Minibinder mutations against an Rrf2 family transcriptional regulator

The surface covered by the binder was a mostly helical patch, bordered by loops and strands, on an Rrf2 family transcriptional regulator from Actinomycetota. The binder was a 66-residue minibinder with three helices. All structures and effects on binding described here were computed predictions, presumably reasonable but never measured.

Target sequence: MAGSTNTQFAVAVHVLTYLAGVTDAHAVSSDELSKSANVNPVYVRRVLGPLRRAGLVRSRSGVNGGWELAVDARQITLEQVWRPLQGTQPVLGLHGPDPTCATGRNVQKALTALDRTVADAVATSLKRFTVHDILDGQPEAAQSIPMTDG

Starting binder: QSEANREAKREFDRLLDRLLATDPDAEDEFLERRFAAAEENGLLFSRNNWEPQLAFLERFLAERAQ

Computed backbone of the complex, before any changes:
Amino acid sequence: MAGSTNTQFAVAVHVLTYLAGVTDAHAVSSDELSKSANVNPVYVRRVLGPLRRAGLVRSRSGVNGGWELAVDARQITLEQVWRPLQGTQPVLGLHGPDPTCATGRNVQKALTALDRTVADAVATSLKRFTVHDILDGQPEAAQSIPMTDG
Amino acid sequence: QSEANREAKREFDRLLDRLLATDPDAEDEFLERRFAAAEENGLLFSRNNWEPQLAFLERFLAERAQ
Repeated sequence: MAGSTNTQFAVAVHVLTYLAGVTDAHAVSSDELSKSANVNPVYVRRVLGPLRRAGLVRSRSGVNGGWELAVDARQITLEQVWRPLQGTQPVLGLHGPDPTCATGRNVQKALTALDRTVADAVATSLKRFTVHDILDGQPEAAQSIPMTDG
Repeated sequence: QSEANREAKREFDRLLDRLLATDPDAEDEFLERRFAAAEENGLLFSRNNWEPQLAFLERFLAERAQ
């Protein structure tokens, strides 16, 4: 499935983490991000659009232009990254069965309810992690991150 | 040609960066159309074939100017 939300999410996390690692506050070009993420540079721009609309990144124009975080990496949960990319799309990939088919109606109803539960579980899980946690390399233990406040 | 490809990439980046700076919603629309076209007619992104990418962007910009 071209442009799947799982692929976009992984690239978005990579891009945001890369931006979070920039210590001199310079803007990063799409070309540099694409090389780091090992993806097509046009695909990086496509991933950046939803993040910009969500207020997580901003672009600068000009010779030293590029992309930068708009929010501190400690304040960006992975759920905040996931949500703009997911939009209204179901996590389970629900199809549209024939509404005159009883089995189809039952399947659609069941999977719609299950999708809500799965989406809630994904969101709950992702809220425990920040872009800063990814930069630090401890996503597995986000609830017990040993860092002091900061 | 290698030089023509590099020139096409530079022009593509210039036009798209300018669009992002002046009308970011239009850039979003271009990217959606570009990926839809890739799925529909098998148009593939290539690191070494920027002339078709530029042509697609130029067509998009020309259509918006109407």

A script chose the mutations and applied them to the baseline, meaning the best design so far. Residues belong to the binder unless identified as the target's. The starting binder had no reliable placement on the target, so its contacts were unknown.

Pro24Asp and Asp25His changed neighbouring residues early in helix 2. The pair was flagged for a predicted affinity loss. This design could not be placed reliably either, leaving no contacts to explain the result.

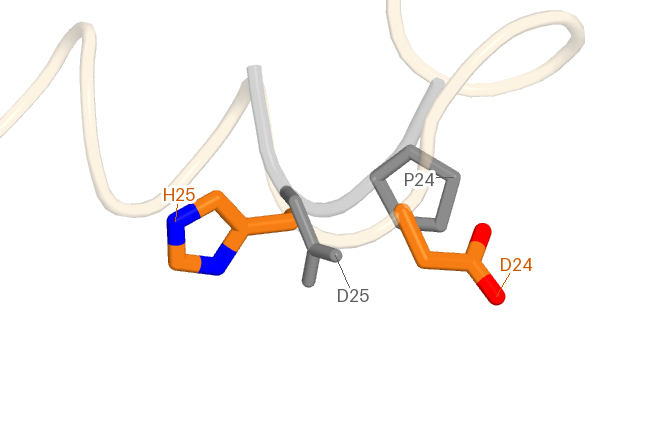
Pro24Asp and Asp25His, with old side chains gray and new ones orange; target residues, blue in close-ups, are too distant to appear here. Only one of the repeated predictions is pictured each time, with dashes for its possible hydrogen bonds; the description keeps to bonds found in a majority of the models.

Leu16Met in helix 1 came with Gly42Pro in the loop after helix 2. The variant was predicted to lower affinity, and its position remained uncertain. Proline may have restricted a loop that needed glycine's flexibility.

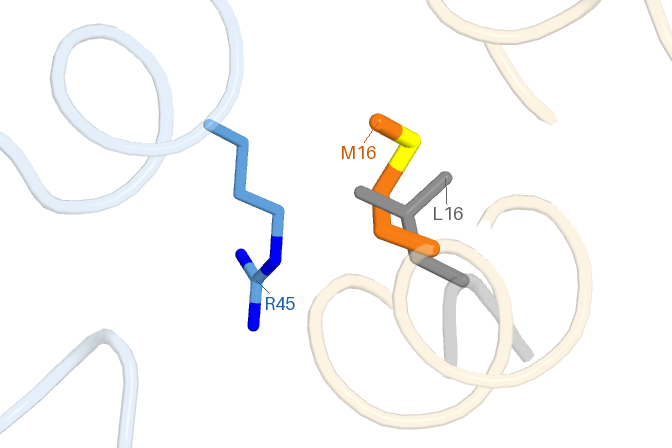
Leu16Met beside target Arg45.

Arg33Glu in helix 2, Asn41Glu in the loop and Arg59Glu in helix 3 made the binder considerably more acidic. Built from the baseline, this was the weaker predicted binder. No dependable placement emerged to suggest why.

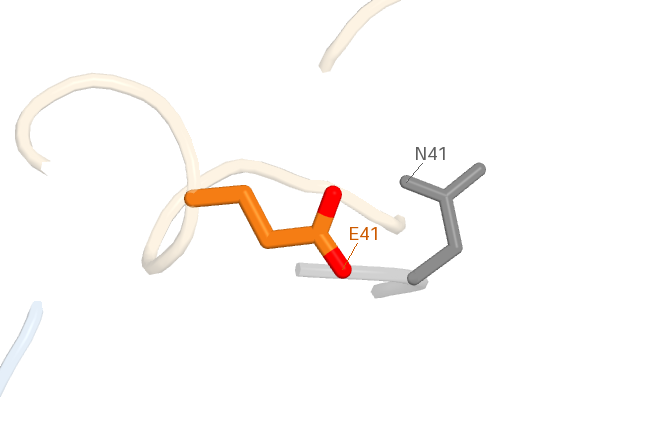
Asn41Glu, with no target residue in range.

Asp28Gln and Leu31Lys removed an acid and added a base in helix 2. The variant showed reduced predicted binding, again without a settled position. A more positive helix may have suited the arginine-rich target patch poorly.

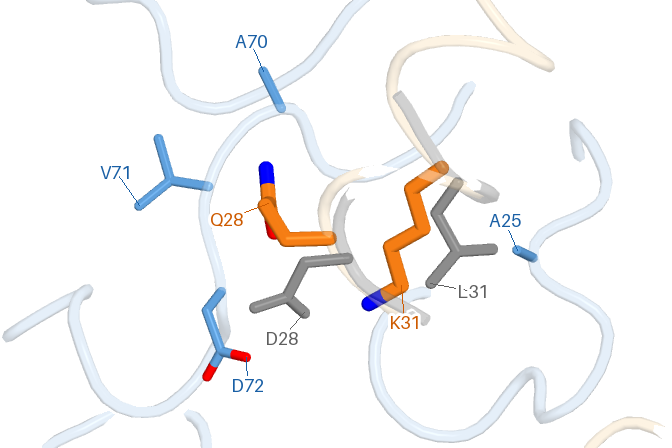
Asp28Gln and Leu31Lys with target Ala25, Ala70, Val71 and Asp72.

Arg34Phe in helix 2 and Arg47Asp in the loop replaced two arginines of the starting binder. The pair was flagged for a predicted affinity gain and became the baseline. The binder now had a credible placement, in which Asp47 grazed target Asn40 and Pro41 while Phe34 made no consistent contact. Shedding positive charge plausibly eased the approach to a basic surface, though neither mutation was tested alone.

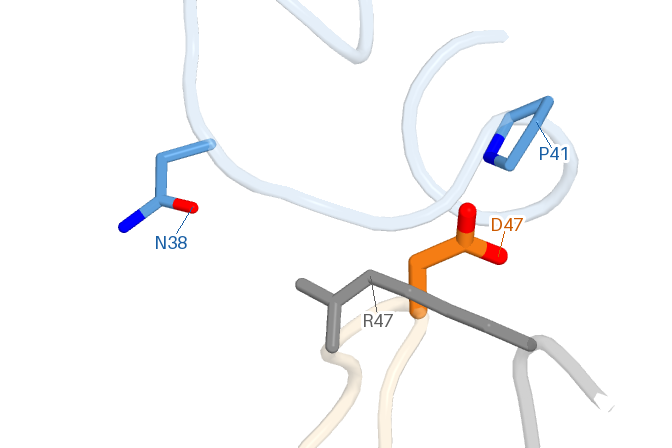
Arg47Asp with target Asn38 and Pro41.

Lys9Glu reversed a helix 1 charge that lightly touched target Asp31. Phe45Val shrank a loop residue that rested against target Tyr43 and hydrogen-bonded through its backbone to target Asn40. The variant was predicted to lower affinity sharply, and its placement became unreliable. Repulsion from target Asp31, lost aromatic packing, or both could have been responsible.

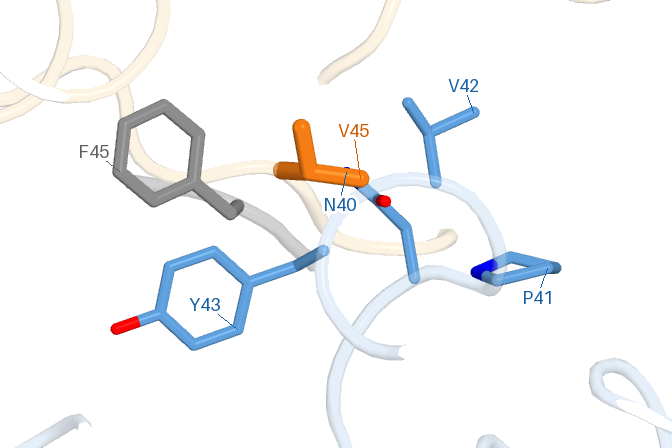
Phe45Val with target Asn40, Pro41, Val42 and Tyr43.

Glu3Pro, Ser46Pro and Gln53Tyr altered helix 1, the loop and helix 3, respectively. Glu3 had no lasting target contact, Ser46 brushed target Asn40, and Gln53 hydrogen-bonded to that same asparagine. This was a far weaker predicted binder than the baseline, with no clear position. The prolines may have distorted the backbone.

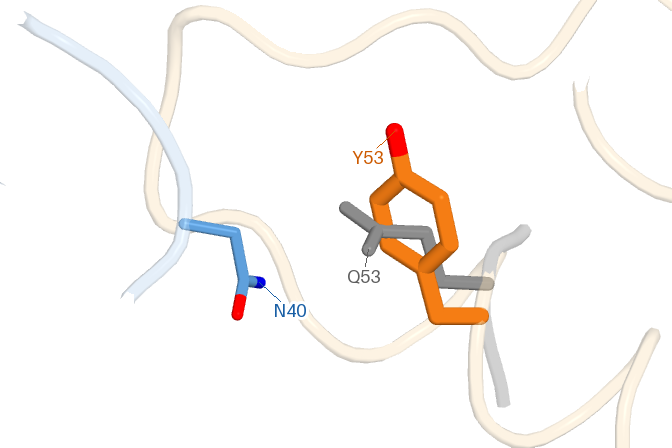
Gln53Tyr beside target Asn40.

Gln53Tyr alone replaced the glutamine that hydrogen-bonded to target Asn40. The variant showed improved predicted binding and was carried forward. Tyr53 had no steady partner, but the binder shifted: Asp13 and Asp17 formed salt bridges with target Arg45, and Leu16 settled against it. Leu31 and Glu32 lost their packing with target Arg46, and Glu32 its salt bridge to target Arg53. The gain probably came from this rearrangement, and it implicated the prolines in the preceding loss.

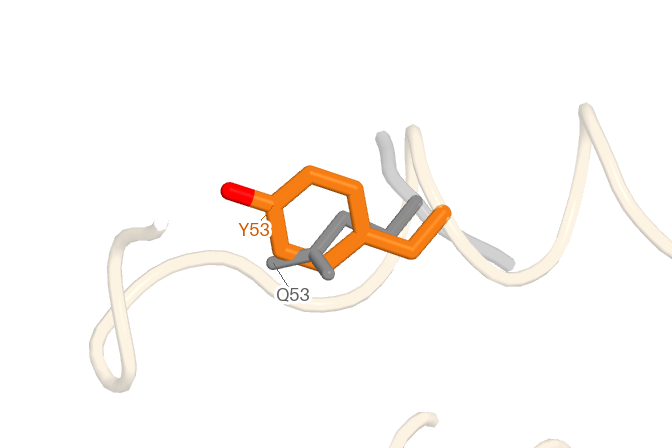
Gln53Tyr, with no target residue near enough to draw.

Glu27Asp and Phe35Ile both lay in helix 2, where Glu27 formed a salt bridge with target Arg45 and Phe35 nestled against target Val42, Tyr43 and Arg46. The pair was flagged for a large predicted affinity loss, and the binder could no longer be placed with confidence. The shorter acid may have fallen short of its partner, and isoleucine may have left the ring's space unfilled.

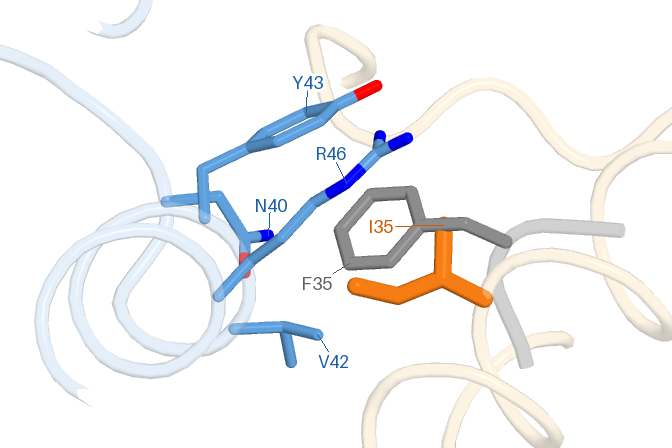
Phe35Ile with target Asn40, Val42, Tyr43 and Arg46.

Asp17Trp replaced a helix 1 acid paired with target Arg45, while Phe45Ser removed the loop ring now lying against target Asn40 and Pro41. The variant was predicted to lower affinity greatly and had no trustworthy placement. Losing either the salt bridge or the ring's packing could account for that.

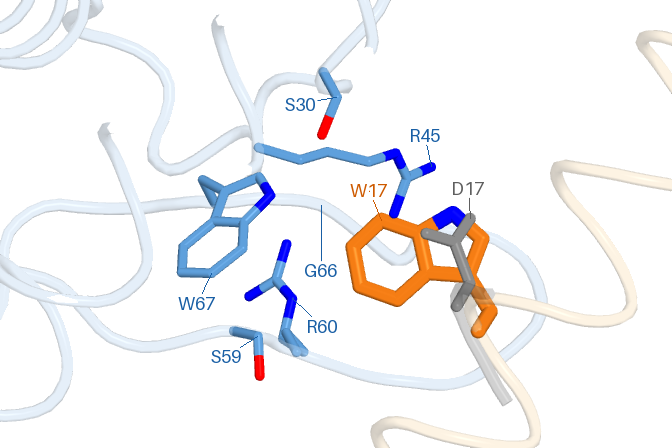
Asp17Trp with nearby target residues, including Arg45, Ser59 and Trp67.

Lys9Tyr replaced the lysine that now formed a salt bridge with target Asp31, and Phe35Tyr added a hydroxyl to the ring against target Val42, Tyr43 and Arg46. This was a much weaker predicted binder than the baseline, and its position was unresolved. Likely costs were the missing charge pair or a polar group forced into a snug contact.

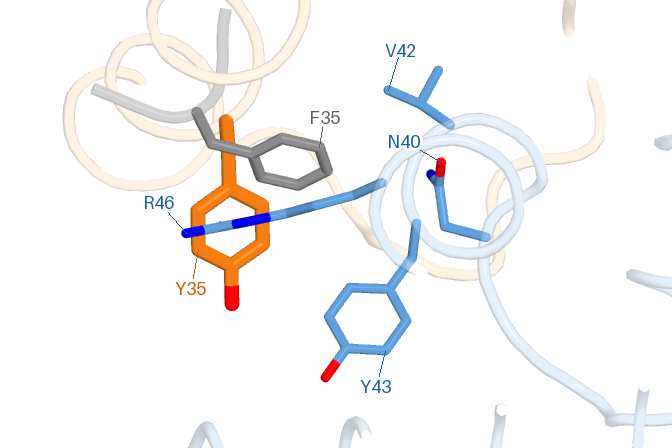
Phe35Tyr with target Asn40, Val42, Tyr43 and Arg46.

Leu16Met changed the helix 1 residue lying against target Arg45, and Asn48Asp changed a loop residue without a regular target partner. The variant showed improved predicted binding and became the baseline. Met16 still lay against that arginine, and Asp48 gained no steady contact. Methionine's flexibility or the extra negative charge may have helped, but the contacts did not distinguish them.

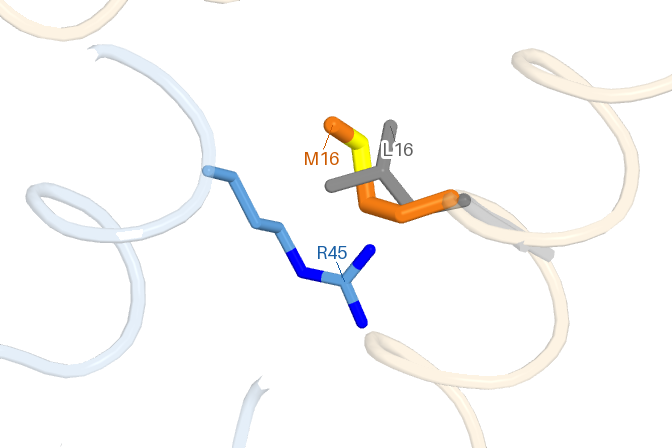
Leu16Met beside target Arg45.

Glu7Arg reversed a helix 1 charge that had no persistent target contact. It was flagged for a predicted affinity loss. Arg7 found no partner either, although Phe45 picked up packing with target Val42. Longer-range repulsion from the target's arginines was a possible cause.

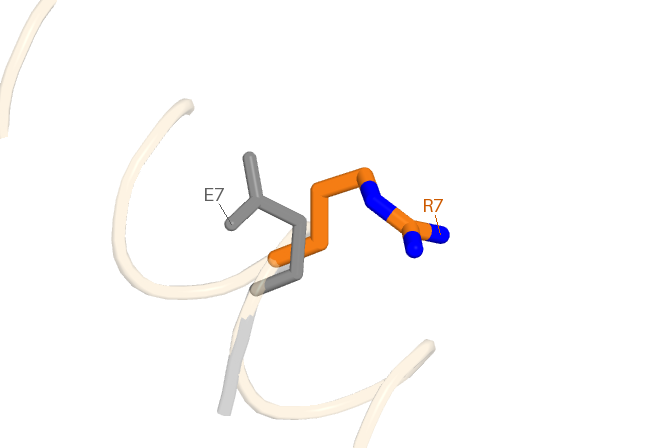
Glu7Arg, with no target residue in range.

Asp17Gln and Leu20Trp changed helix 1, where Asp17 paired with target Arg45 and Leu20 sat against target Ser59 and Trp67. The variant was predicted to lower affinity severely, and no reliable placement remained. Glutamine could not keep the salt bridge, and tryptophan may have been too bulky beside the target's strands.

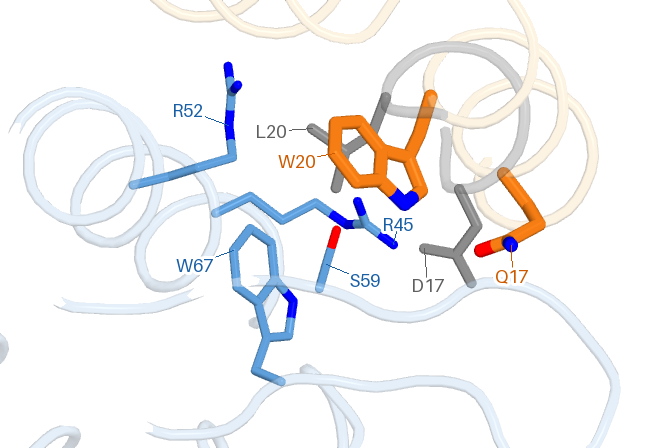
Leu20Trp and Asp17Gln with target Arg45, Arg52, Ser59 and Trp67.

Phe34Thr and Phe45Asn removed two rings, the first by now touching target Val42 and the second target Asn40 and Pro41. Against the baseline, this was a far weaker predicted binder, with an uncertain position. The smaller polar side chains probably covered that part of the target poorly.

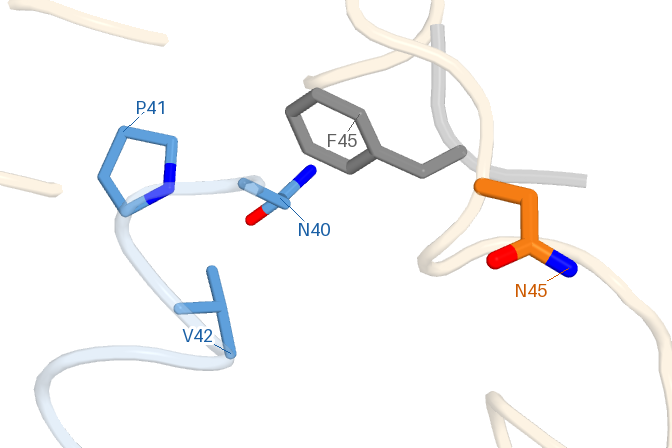
Phe45Asn with target Asn40, Pro41 and Val42.

Asp13Glu lengthened a helix 1 acid that paired with target Arg45 but lay near the like charge of target Asp31. Phe45Gln replaced the ring against target Asn40 and Pro41. The variant showed greatly reduced predicted binding. Glu13 kept both charge interactions, Gln45 had no stable contact, and Asp47 gained a hydrogen bond to target Asn40. Loss of the ring seemed the likelier cause, consistent with the other Phe45 replacements, although none was tested alone.

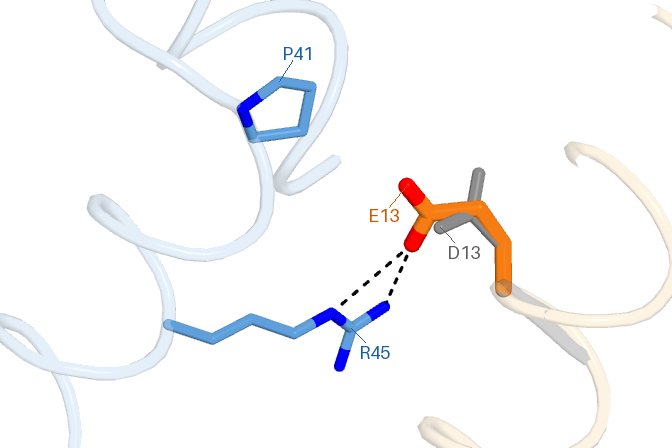
Asp13Glu with target Pro41 and Arg45.

Glu27Ser and Ala38Lys in helix 2 came with Leu43Asp in the loop. Glu27 by now only skimmed target Arg45, and the other two had no consistent target contact. The set was flagged for a predicted affinity gain and was kept. None of the new side chains engaged the target steadily. Elsewhere, Asp47 and Tyr53 gained hydrogen bonds to target Asn40, and Tyr53 met target Val42. Pro24 lost its packing with target Arg52, as did Phe45 with target Asn40 and Pro41. The benefit therefore appeared indirect and could not be assigned to one mutation.

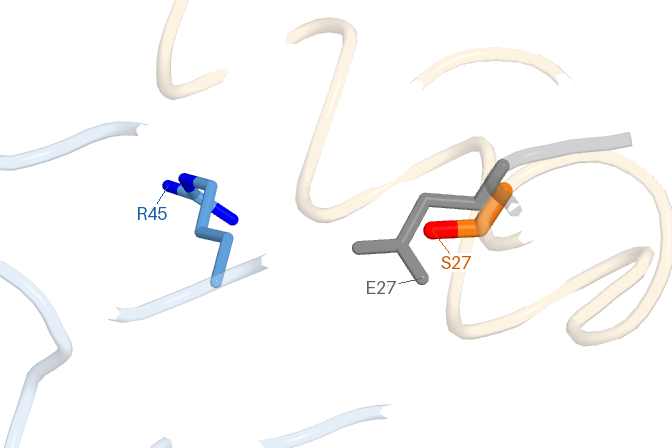
Glu27Ser beside target Arg45.

That design was the best overall, with a confidently modelled interface and far better predicted binding than the start. It carried Leu16Met, Glu27Ser, Arg34Phe, Ala38Lys, Leu43Asp, Arg47Asp, Asn48Asp and Gln53Tyr.

Final binder: QSEANREAKREFDRLMDRLLATDPDASDEFLERFFAAKEENGDLFSDDNWEPYLAFLERFLAERAQ

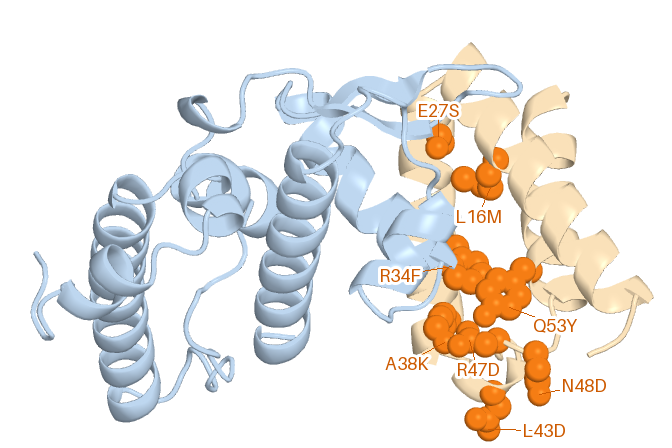
The final complex, with the target pale blue, the binder pale orange and side chains that differ from the start as orange spheres.

The predictions favored acids facing the target's arginines: Asp13 and Asp17 at target Arg45, Glu32 at target Arg46, and Asp28 at target Arg52 and Arg53. Lys9 supplied the opposite charge for target Asp31. They also favored aromatic rings around target Val42, provided by Phe12, Phe34, Phe35, Trp50 and Tyr53. Medium-sized hydrophobic side chains completed the packing, with Met16 and Leu31 along target Arg45 and Leu20 against target Ser59 and Trp67. Asp47 and Tyr53 offered hydrogen bonds to target Asn40.

The predictions argued against raising net positive charge, introducing prolines into the loop, removing the charges at positions 9 and 17, enlarging Leu20, or replacing the phenylalanines at 34, 35 and 45, even though Phe45 was no longer a main contact at the end. Most of these cautions came from combined mutations, so they applied less certainly to any single position.